Researcher: How does an antibody grip a surface where acidic and basic side chains sit close together, among polar loops and a few hydrophobic residues? The target is the FimG homolog protein of Escherichia coli.

Target sequence: MSLTDCPAETSAVTAIVTGSTDNTGYYKNEGTAENIQIELRDDQDATLKNGDSKTVIVDEITRNAQFPLKARAITVNGNASQGTIEALINVIYTWQ

Starting Fv: VH: QITLKESGPTLVKPTQTLTLTCTFSGFSLKTSGGSTSWIRQPPGKALEWLASIYYDDKKDYNPSLKSRLTVTKDTSKNQVVLTMTNMDPVDTATYYCARRESIESLYWGQGTLVTVSS VL: DIQMTQSPSSLSTSVGDRVTITCRASQDIIERLAWYQQKPGKAPKLLIYDADELVSGVASRFSGSGSGTDFTFTISSLQPEDVATYFCQQKEELPRTFGQGTKLEIK

Folding the sequences together gives this model.
């Protein structure tokens, strides 16, 4: 996930991630597969749950910011069913 | 190439405060968005995570030690500093700093043995 | 806190042998487990993350498997340079916690 053309004089960008969760605290699967959650992790080996934030540096040359996030389907309690996997995760950016 | 070096006293008396410094080479702490952690290893025992500090100055502390720990960074000196109060002989350990730049990019210092005794 | 229990605590075997080390978590950590190698007098080196993902540049004889609470680390054919202590680490929650280690020696 990346941002381009960050404003001049900006050195950092903060992303706040939000979305619906289930009882495990992970992002809820809005698809048909049961016992599936969606996990986001960043490049610091940390999980970004609902309401978590991450701050990255704006590249001085390209004026781009990268959010190296991985999303994966997990089954916290096991016994995942077959079906579709869908999740909406909202990202709000603030510049510094 | 990124390198880390821990520095500080090797012998500390009980009740004293330990201050350890992690000095970075091969990158600038000011322009790096990664994180730095302090981890210790008592002789013959498991590694124990102590604290982490992030680019945005967020800090995480091991809850069992939180009241004794402070981690700070000084970007002008390219350093991260750990302070641990009220040292006890059970705190004798090799202390490491570690820098995570990405999922696979994890760099450790050589470690420094800190002995706590009278 | 999540406790990590490694087995065995030490192991002595021959060059070319298959080595298996296990790690058990006190609660479900999904696949959030790393394996480290620590040679005498040196800092730990990350070998495997997410239970089974080999770090780039690490020899292919190293592998990991498992999910939930039970995890396995394998060296398919032991080499002389593999003499070290091996640790698992859980990454499900803070505080990050480590196994006590398995000291691997060559007969």
């Amino acid at each position: 996930m990346s941002l381009t053309d960050c404003p001049a004089e900006t050195s950092a960008v903060t992303a706040i991630v939000t979305g619906s969760t289930d009882n495990t605290g992970y992002y809820k699967n809005e698809g048909t597969a049961e016992n599936i959650q969606i996990e986001l992790r960043d490049d610091q080996d940390a999980t970004l749950k609902n309401g978590d934030s991450k701050t990255v540096i704006v590249d001085e040359i390209t004026r781009n910011a990268q959010f190296p996030l991985k999303a994966r389907a997990i089954t916290v309690n096991g016994n995942a069913s077959q079906g579709t996997i869908e999740a909406l995760i909202n990202v709000i950016y603030t510049w510094q | 190439q990124i390198t880390l070096k821990e520095s500080g006293p090797t012998l500390v008396k009980p009740t004293q405060t330990l201050t350890l410094t992690c000095t970075f080479s091969g990158f600038s702490l000011k322009t790096s968005g990664g994180s730095t952690s302090w981890i210790r290893q008592p002789p013959g025992k498991a590694l124990e995570w102590l604290a982490s500090i992030y680019y945005d100055d967020k800090k995480d502390y091991n809850p069992s030690l939180k009241s004794r720990l402070t981690v700070t960074k000084d970007t002008s000196k390219n350093q991260v500093v750990l302070t641990m109060t009220n040292m006890d002989p059970v705190d004798t350990a090799t202390y490491y700093c570690a820098r995570r730049e990405s999922i696979e990019s994890l760099y450790w210092g050589q470690g420094t043995l800190v002995t706590v005794s009278s | 806190d999540i406790q990590m229990t490694q087995s065995p605590s030490s192991l002595s075997t021959s060059v070319g042998d298959r080595v298996t080390i296990t790690c058990r978590a006190s609660q479900d950590i999904i696949e959030r487990l790393a394996w480290y190698q620590q040679k005498p007098g040196k800092a730990p080196k990350l070998l495997i993350y997410d239970a089974d993902e080999l770090v780039s540049g690490v020899a292919s004889r190293f592998s990991g498997s498992g999910s939930g609470t039970d995890f396995t680390f394998t060296i398919s054919s032991l080499q002389p340079e593999d003499v070290a202590t091996y640790f698992c680490q859980q990454k499900e929650e803070l505080p990050r916690t480590f196994g006590q280690g398995t000291k691997l020696e060559i007969k």

Modeller: It has to offset the cost of stripping water from those groups. The target presents D43, Q44 and D45 on a loop, with E39, R41, R72, I57 and I74 on strands. Every structure and outcome here is computed, with no experimental check. Numbering is sequential along each chain; antibody residues are labelled heavy or light, and the rest are the target's.

Researcher: Heavy S35 in CDR-H1 and heavy R100 in CDR-H3 both hydrogen-bond to Q44, and the arginine also lies against D45. Is heavy S35G with heavy R100Y an improvement?

Modeller: No, it's predicted to be a large step backward. No reliable pose emerges, so contacts cannot explain the loss, and neither edit can be singled out.

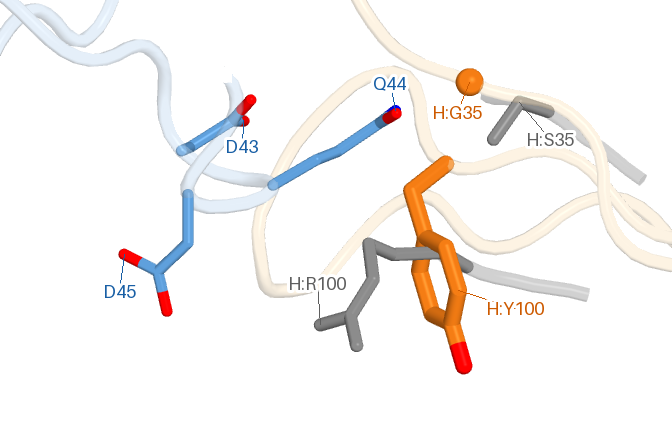
Heavy R100Y and S35G beside target D43, Q44 and D45, with old side chains gray, new ones orange and target residues blue. Throughout, dashed lines are the polar contacts of just the one model drawn; the description keeps to bonds found in a majority of the models.

Researcher: Heavy Y55 in CDR-H2 rests on the strand residues T55 and I57. Which way does binding go with heavy Y55V?

Modeller: Upward: predicted binding improves, and this design becomes the current lead. Valine touches the same residues, so a compact side chain may simply fit that strand more easily than an aromatic ring.

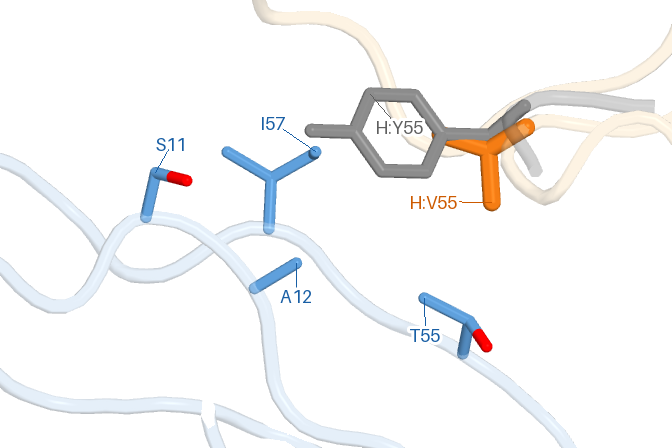
Heavy Y55V with target S11, A12, T55 and I57.

Researcher: Heavy V55 now covers that patch, while light K91 in CDR-L3 forms a salt bridge with D45. Can I order heavy V55I with light K91Y without losing binding?

Modeller: No, binding is expected to drop sharply. The pose is too uncertain to read. Tyrosine cannot supply lysine's charge and both edits add bulk, but either could be responsible.

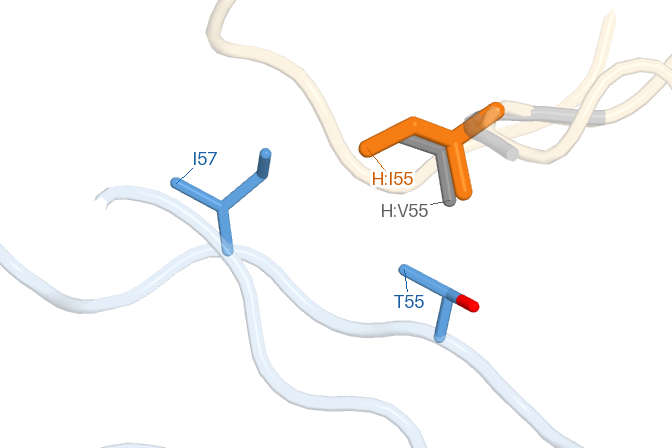
Heavy V55I with target T55 and I57.

Researcher: Light E31 in CDR-L1 pairs with the charge of R72. Is binding enhanced by light E31D?

Modeller: Yes, enhanced in the prediction, and the edit joins the current lead. Aspartate keeps the salt bridge, perhaps with less flexibility to give up. Some contacts elsewhere disappear, including light I30 against I74, so contacts alone don't explain the gain.

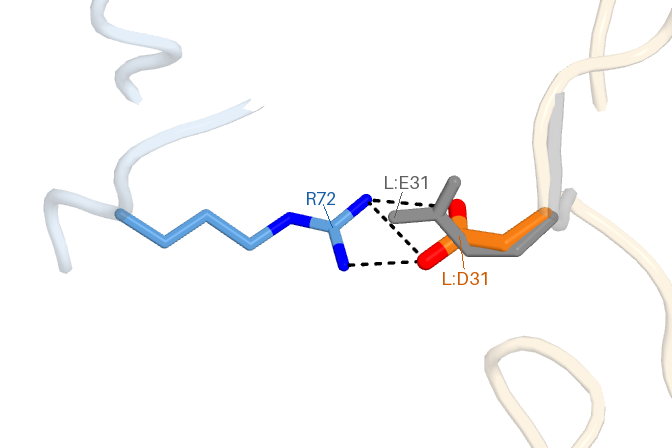
Light E31D near target R72, with the old binder overlaid on the new pose.

Researcher: Light D50 in CDR-L2 bridges R41 and R72, though it sits near the acidic D45. Would light D50F, with heavy V55L over T55 and I57, give the target a stronger partner?

Modeller: No, a far weaker one is predicted. Leucine extends its contact to V56, while phenylalanine lies against both arginines without balancing their charge. Losing those salt bridges is a plausible cause, though the leucine may contribute.

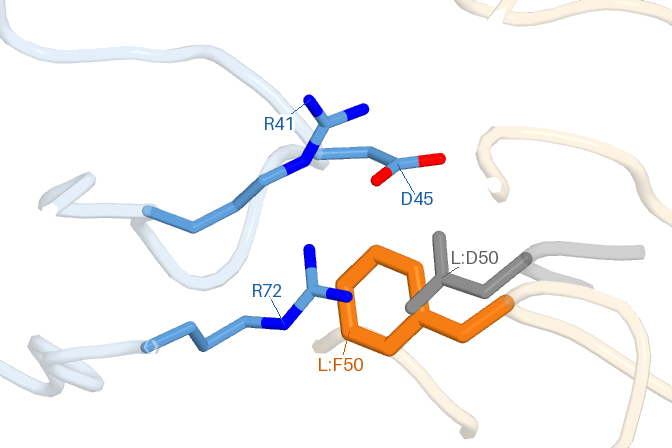
Light D50F among target R41, D45 and R72.

Researcher: In CDR-H1, heavy S32 grazes I57 and heavy S35 hydrogen-bonds to Q44. In what direction, if any, would heavy S32G with heavy S35R move binding?

Modeller: Downward, as modelled. Glycine makes no lasting contact, while arginine still bonds to Q44. Packing is lost at heavy V55, heavy I103 and light K91, suggesting that the pair unsettles the wider interface.

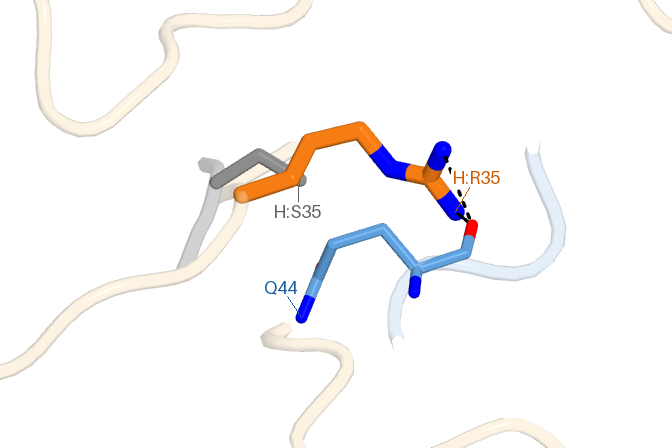
Heavy S35R beside target Q44.

Researcher: Heavy R100 lies along Q44 and D45, and its backbone bonds to Q44. Is heavy R100G an improvement over the current lead?

Modeller: No, it's a predicted step backward. The backbone bond survives, but the packing goes, as does that of heavy I103 against D43. A long side chain probably helps seat CDR-H3 on this loop.

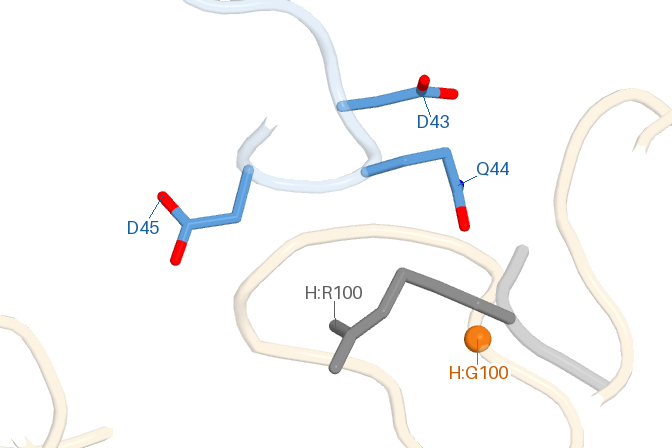
Heavy R100G with target D43, Q44 and D45.

Researcher: Heavy K30 in CDR-H1 only brushes I57. What is the direction of any change with heavy K30R?

Modeller: No directional change is predicted, so the current lead stays. Arginine reaches E60 for a salt bridge, but a peripheral ion pair may gain little over contact with water.

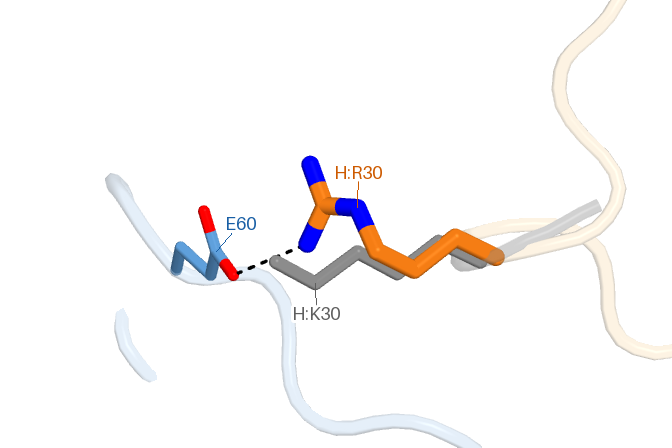
Heavy K30R with target E60.

Researcher: Heavy S102 in CDR-H3 skims D43 and Q44, much as heavy K30 skims I57. Can I order heavy K30W with heavy S102R without sacrificing binding?

Modeller: Yes, predicted binding holds steady, though neither edit is kept. Tryptophan finds no stable partner and arginine hardly reaches D43. Heavy V55 and heavy D56 lose their packing without evident cost, so that strand contact seems to have some slack.

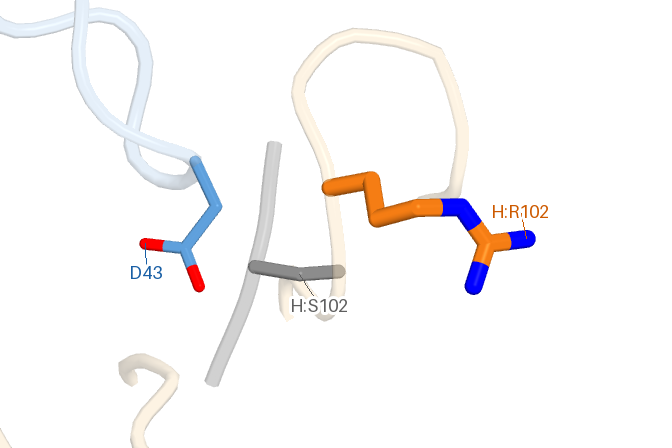
Heavy S102R with target D43.

Researcher: Heavy S32 has only faint contact with I57, whereas light D31 forms a salt bridge with R72. Does heavy S32W with light D31Q enhance binding?

Modeller: No, computed binding is diminished. Tryptophan settles against D43, Q66 and P68 and makes a backbone bond to I57, but glutamine scarcely meets R72. The lost charge pair may outweigh the added surface, or the bulky ring may shift the fit.

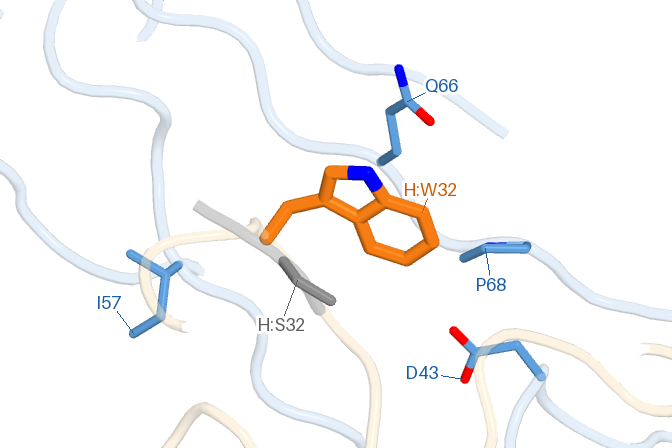
Heavy S32W with target D43, I57, Q66 and P68, with the old binder overlaid on the new pose.

Researcher: Back at heavy R100, against Q44 and D45, does heavy R100K give the target a stronger partner?

Modeller: No, an equivalent one in the prediction, and arginine stays. Lysine preserves the backbone bond and the packing, and forms a salt bridge with D45. Set beside glycine's result, this suggests that either long, basic side chain serves.

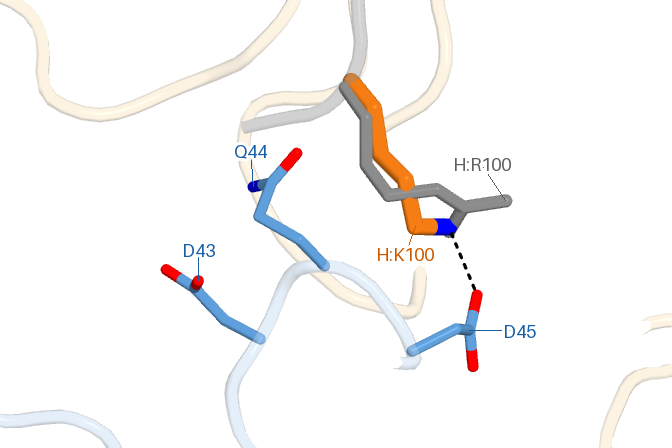
Heavy R100K with target D43, Q44 and D45.

Researcher: Light R32 in CDR-L1 pairs with E39 and hydrogen-bonds to Y26, close to the like charges of R41 and R72. Heavy S35 bonds to Q44. Which way would heavy S35Q with light R32I move binding?

Modeller: Steeply downward, by prediction. Glutamine still bonds to Q44, but isoleucine makes only glancing contact with Y26, E39 and R41. The arginine's polar contacts are probably worth more than any relief from repulsion, although the edits aren't separated.

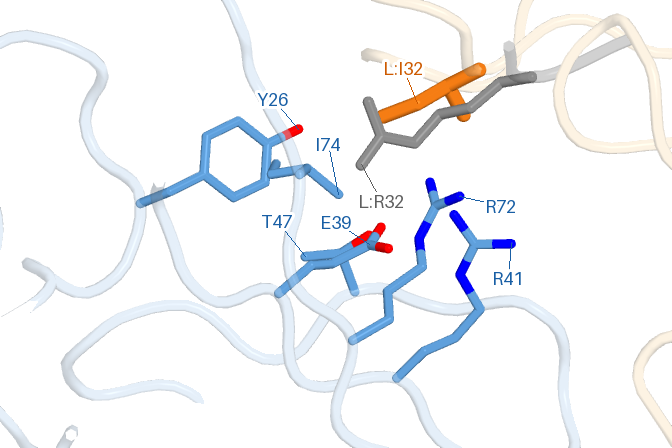
Light R32I with target Y26, E39, R41, T47, R72 and I74.

Researcher: With heavy R100 against Q44 and D45, and light D50 bridging R41 and R72, is heavy R100S plus light D50W an improvement?

Modeller: No, it's modelled as a large step backward. Serine keeps only the backbone bond to Q44. Tryptophan covers R41, K70 and R72 and hydrogen-bonds to D45, while light D31 picks up a bridge to R41. These gains apparently cannot replace the original acid and the long CDR-H3 side chain together.

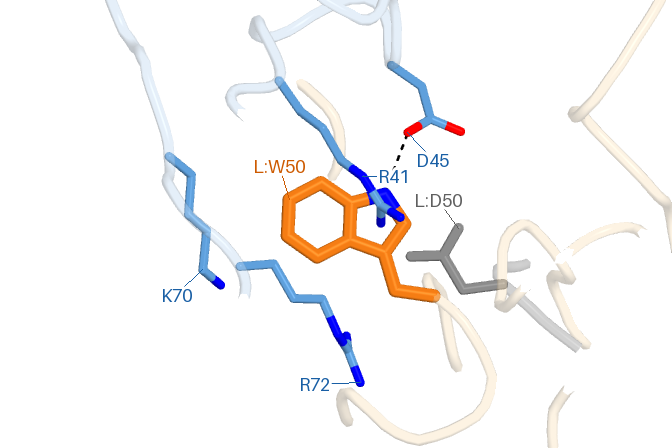
Light D50W with target R41, D45, K70 and R72.

Researcher: In CDR-L3, light K91 pairs with D45 and light E92 just reaches Y26. Which way does binding go with light K91S and light E92F?

Modeller: Upward: predicted binding improves, and both edits enter the current lead. Serine hydrogen-bonds to D45, light R96 gains a bond to that residue's backbone, and phenylalanine only brushes Y26. A smaller residue may let the target loop settle, but removing the glutamate could matter too.

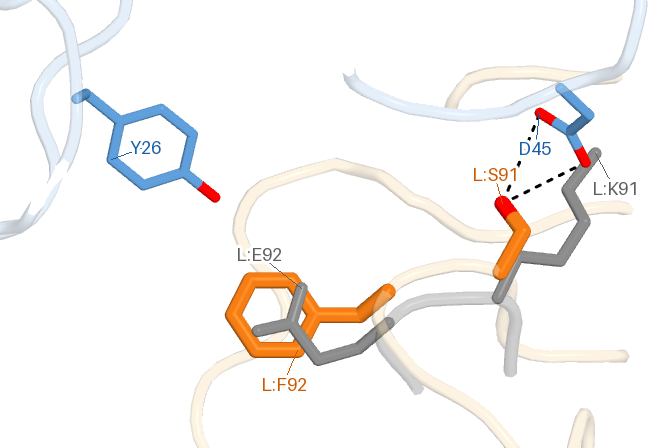
Light K91S and E92F with target Y26 and D45.

Researcher: Given light F92's faint contact with Y26 and heavy S35's bonds to Q44, can I order heavy S35R with light F92L without losing binding?

Modeller: Yes, binding is expected to improve, making this the current lead. Leucine nestles against Y26, E39 and I74, and its backbone bonds to T47. Arginine bonds to the Q44 backbone, while the backbones of heavy G33 and heavy E101 replace that of heavy R100 in holding Q44. Light D50 loses its bridge to R72. Since heavy S35R fared worse alongside heavy S32G, leucine's fit is a tempting explanation, but neither edit is isolated.

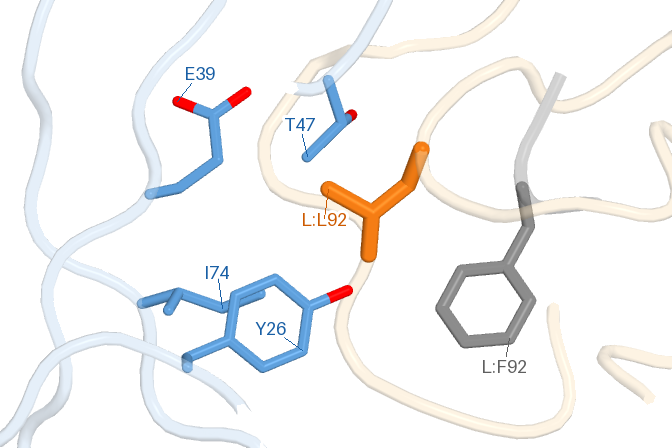
Light F92L with target Y26, E39, T47 and I74.

Researcher: Light L92 now sits against Y26, E39 and I74, and heavy T31 in CDR-H1 grazes I57. Is binding enhanced by heavy T31S with light L92M?

Modeller: No, it's greatly diminished in the prediction. Serine still grazes I57, but methionine retains only Y26, and light D28 loses its hold on I74 and T75. That points tentatively to leucine's branched shape mattering beyond its hydrophobicity.

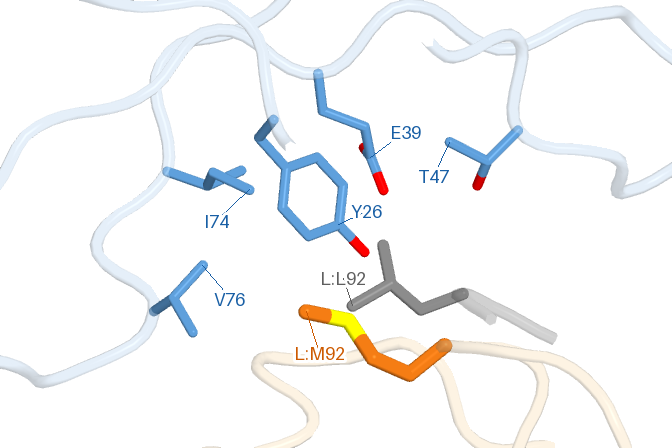
Light L92M with target Y26, E39, T47, I74 and V76.

Researcher: Heavy K58 in CDR-H2 bonds to the S53 backbone, and heavy S102 lightly meets D43 and Q44. Does heavy K58R with heavy S102L make a stronger partner?

Modeller: No, an equivalent one is predicted, so neither is kept. Arginine adds a bond to the S53 side chain and leucine leans on D43. Those contacts may only repay the cost of displacing water.

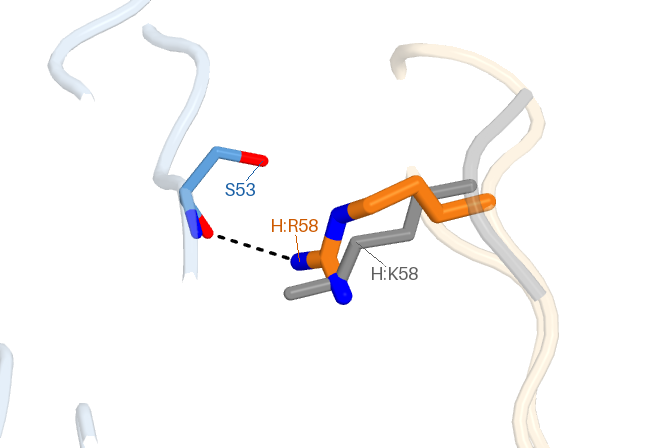
Heavy K58R with target S53.

Researcher: Which design ranks highest overall?

Modeller: The one carrying heavy S35R and Y55V with light E31D, K91S and E92L. It is predicted to bind far better than the start, and its interface is modelled with confidence.

Its sequence: VH: QITLKESGPTLVKPTQTLTLTCTFSGFSLKTSGGRTSWIRQPPGKALEWLASIYVDDKKDYNPSLKSRLTVTKDTSKNQVVLTMTNMDPVDTATYYCARRESIESLYWGQGTLVTVSS VL: DIQMTQSPSSLSTSVGDRVTITCRASQDIIDRLAWYQQKPGKAPKLLIYDADELVSGVASRFSGSGSGTDFTFTISSLQPEDVATYFCQQSLELPRTFGQGTKLEIK

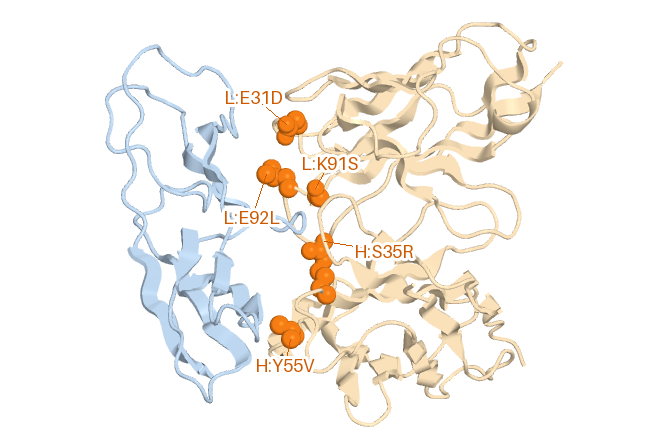
The whole final complex, with the target pale blue, the binder pale orange and side chains that differ from the start as orange spheres.

Researcher: What does this target want from a binder?

Modeller: The predictions favor hydrogen bonds and close packing around the loop from D43 to D45. Heavy-chain backbone groups and heavy R35 hold Q44, heavy 100 suits a long, basic side chain, and the small, polar light S91 joins light R96 at D45. On the charged strands they favor complementary partners: light D31 for R72, light D50 for R41 and light R32 for E39. For packing, they prefer compact, branched residues, with valine at heavy 55 and leucine at light 92.

They argue against glycine at heavy 100. With less certainty, because the edits come in pairs, they also disfavor aromatics at light 50 or 91, uncharged residues at light 31 or 32, and methionine at light 92. Extra contacts from heavy 30, 58 or 102 bring no predicted gain.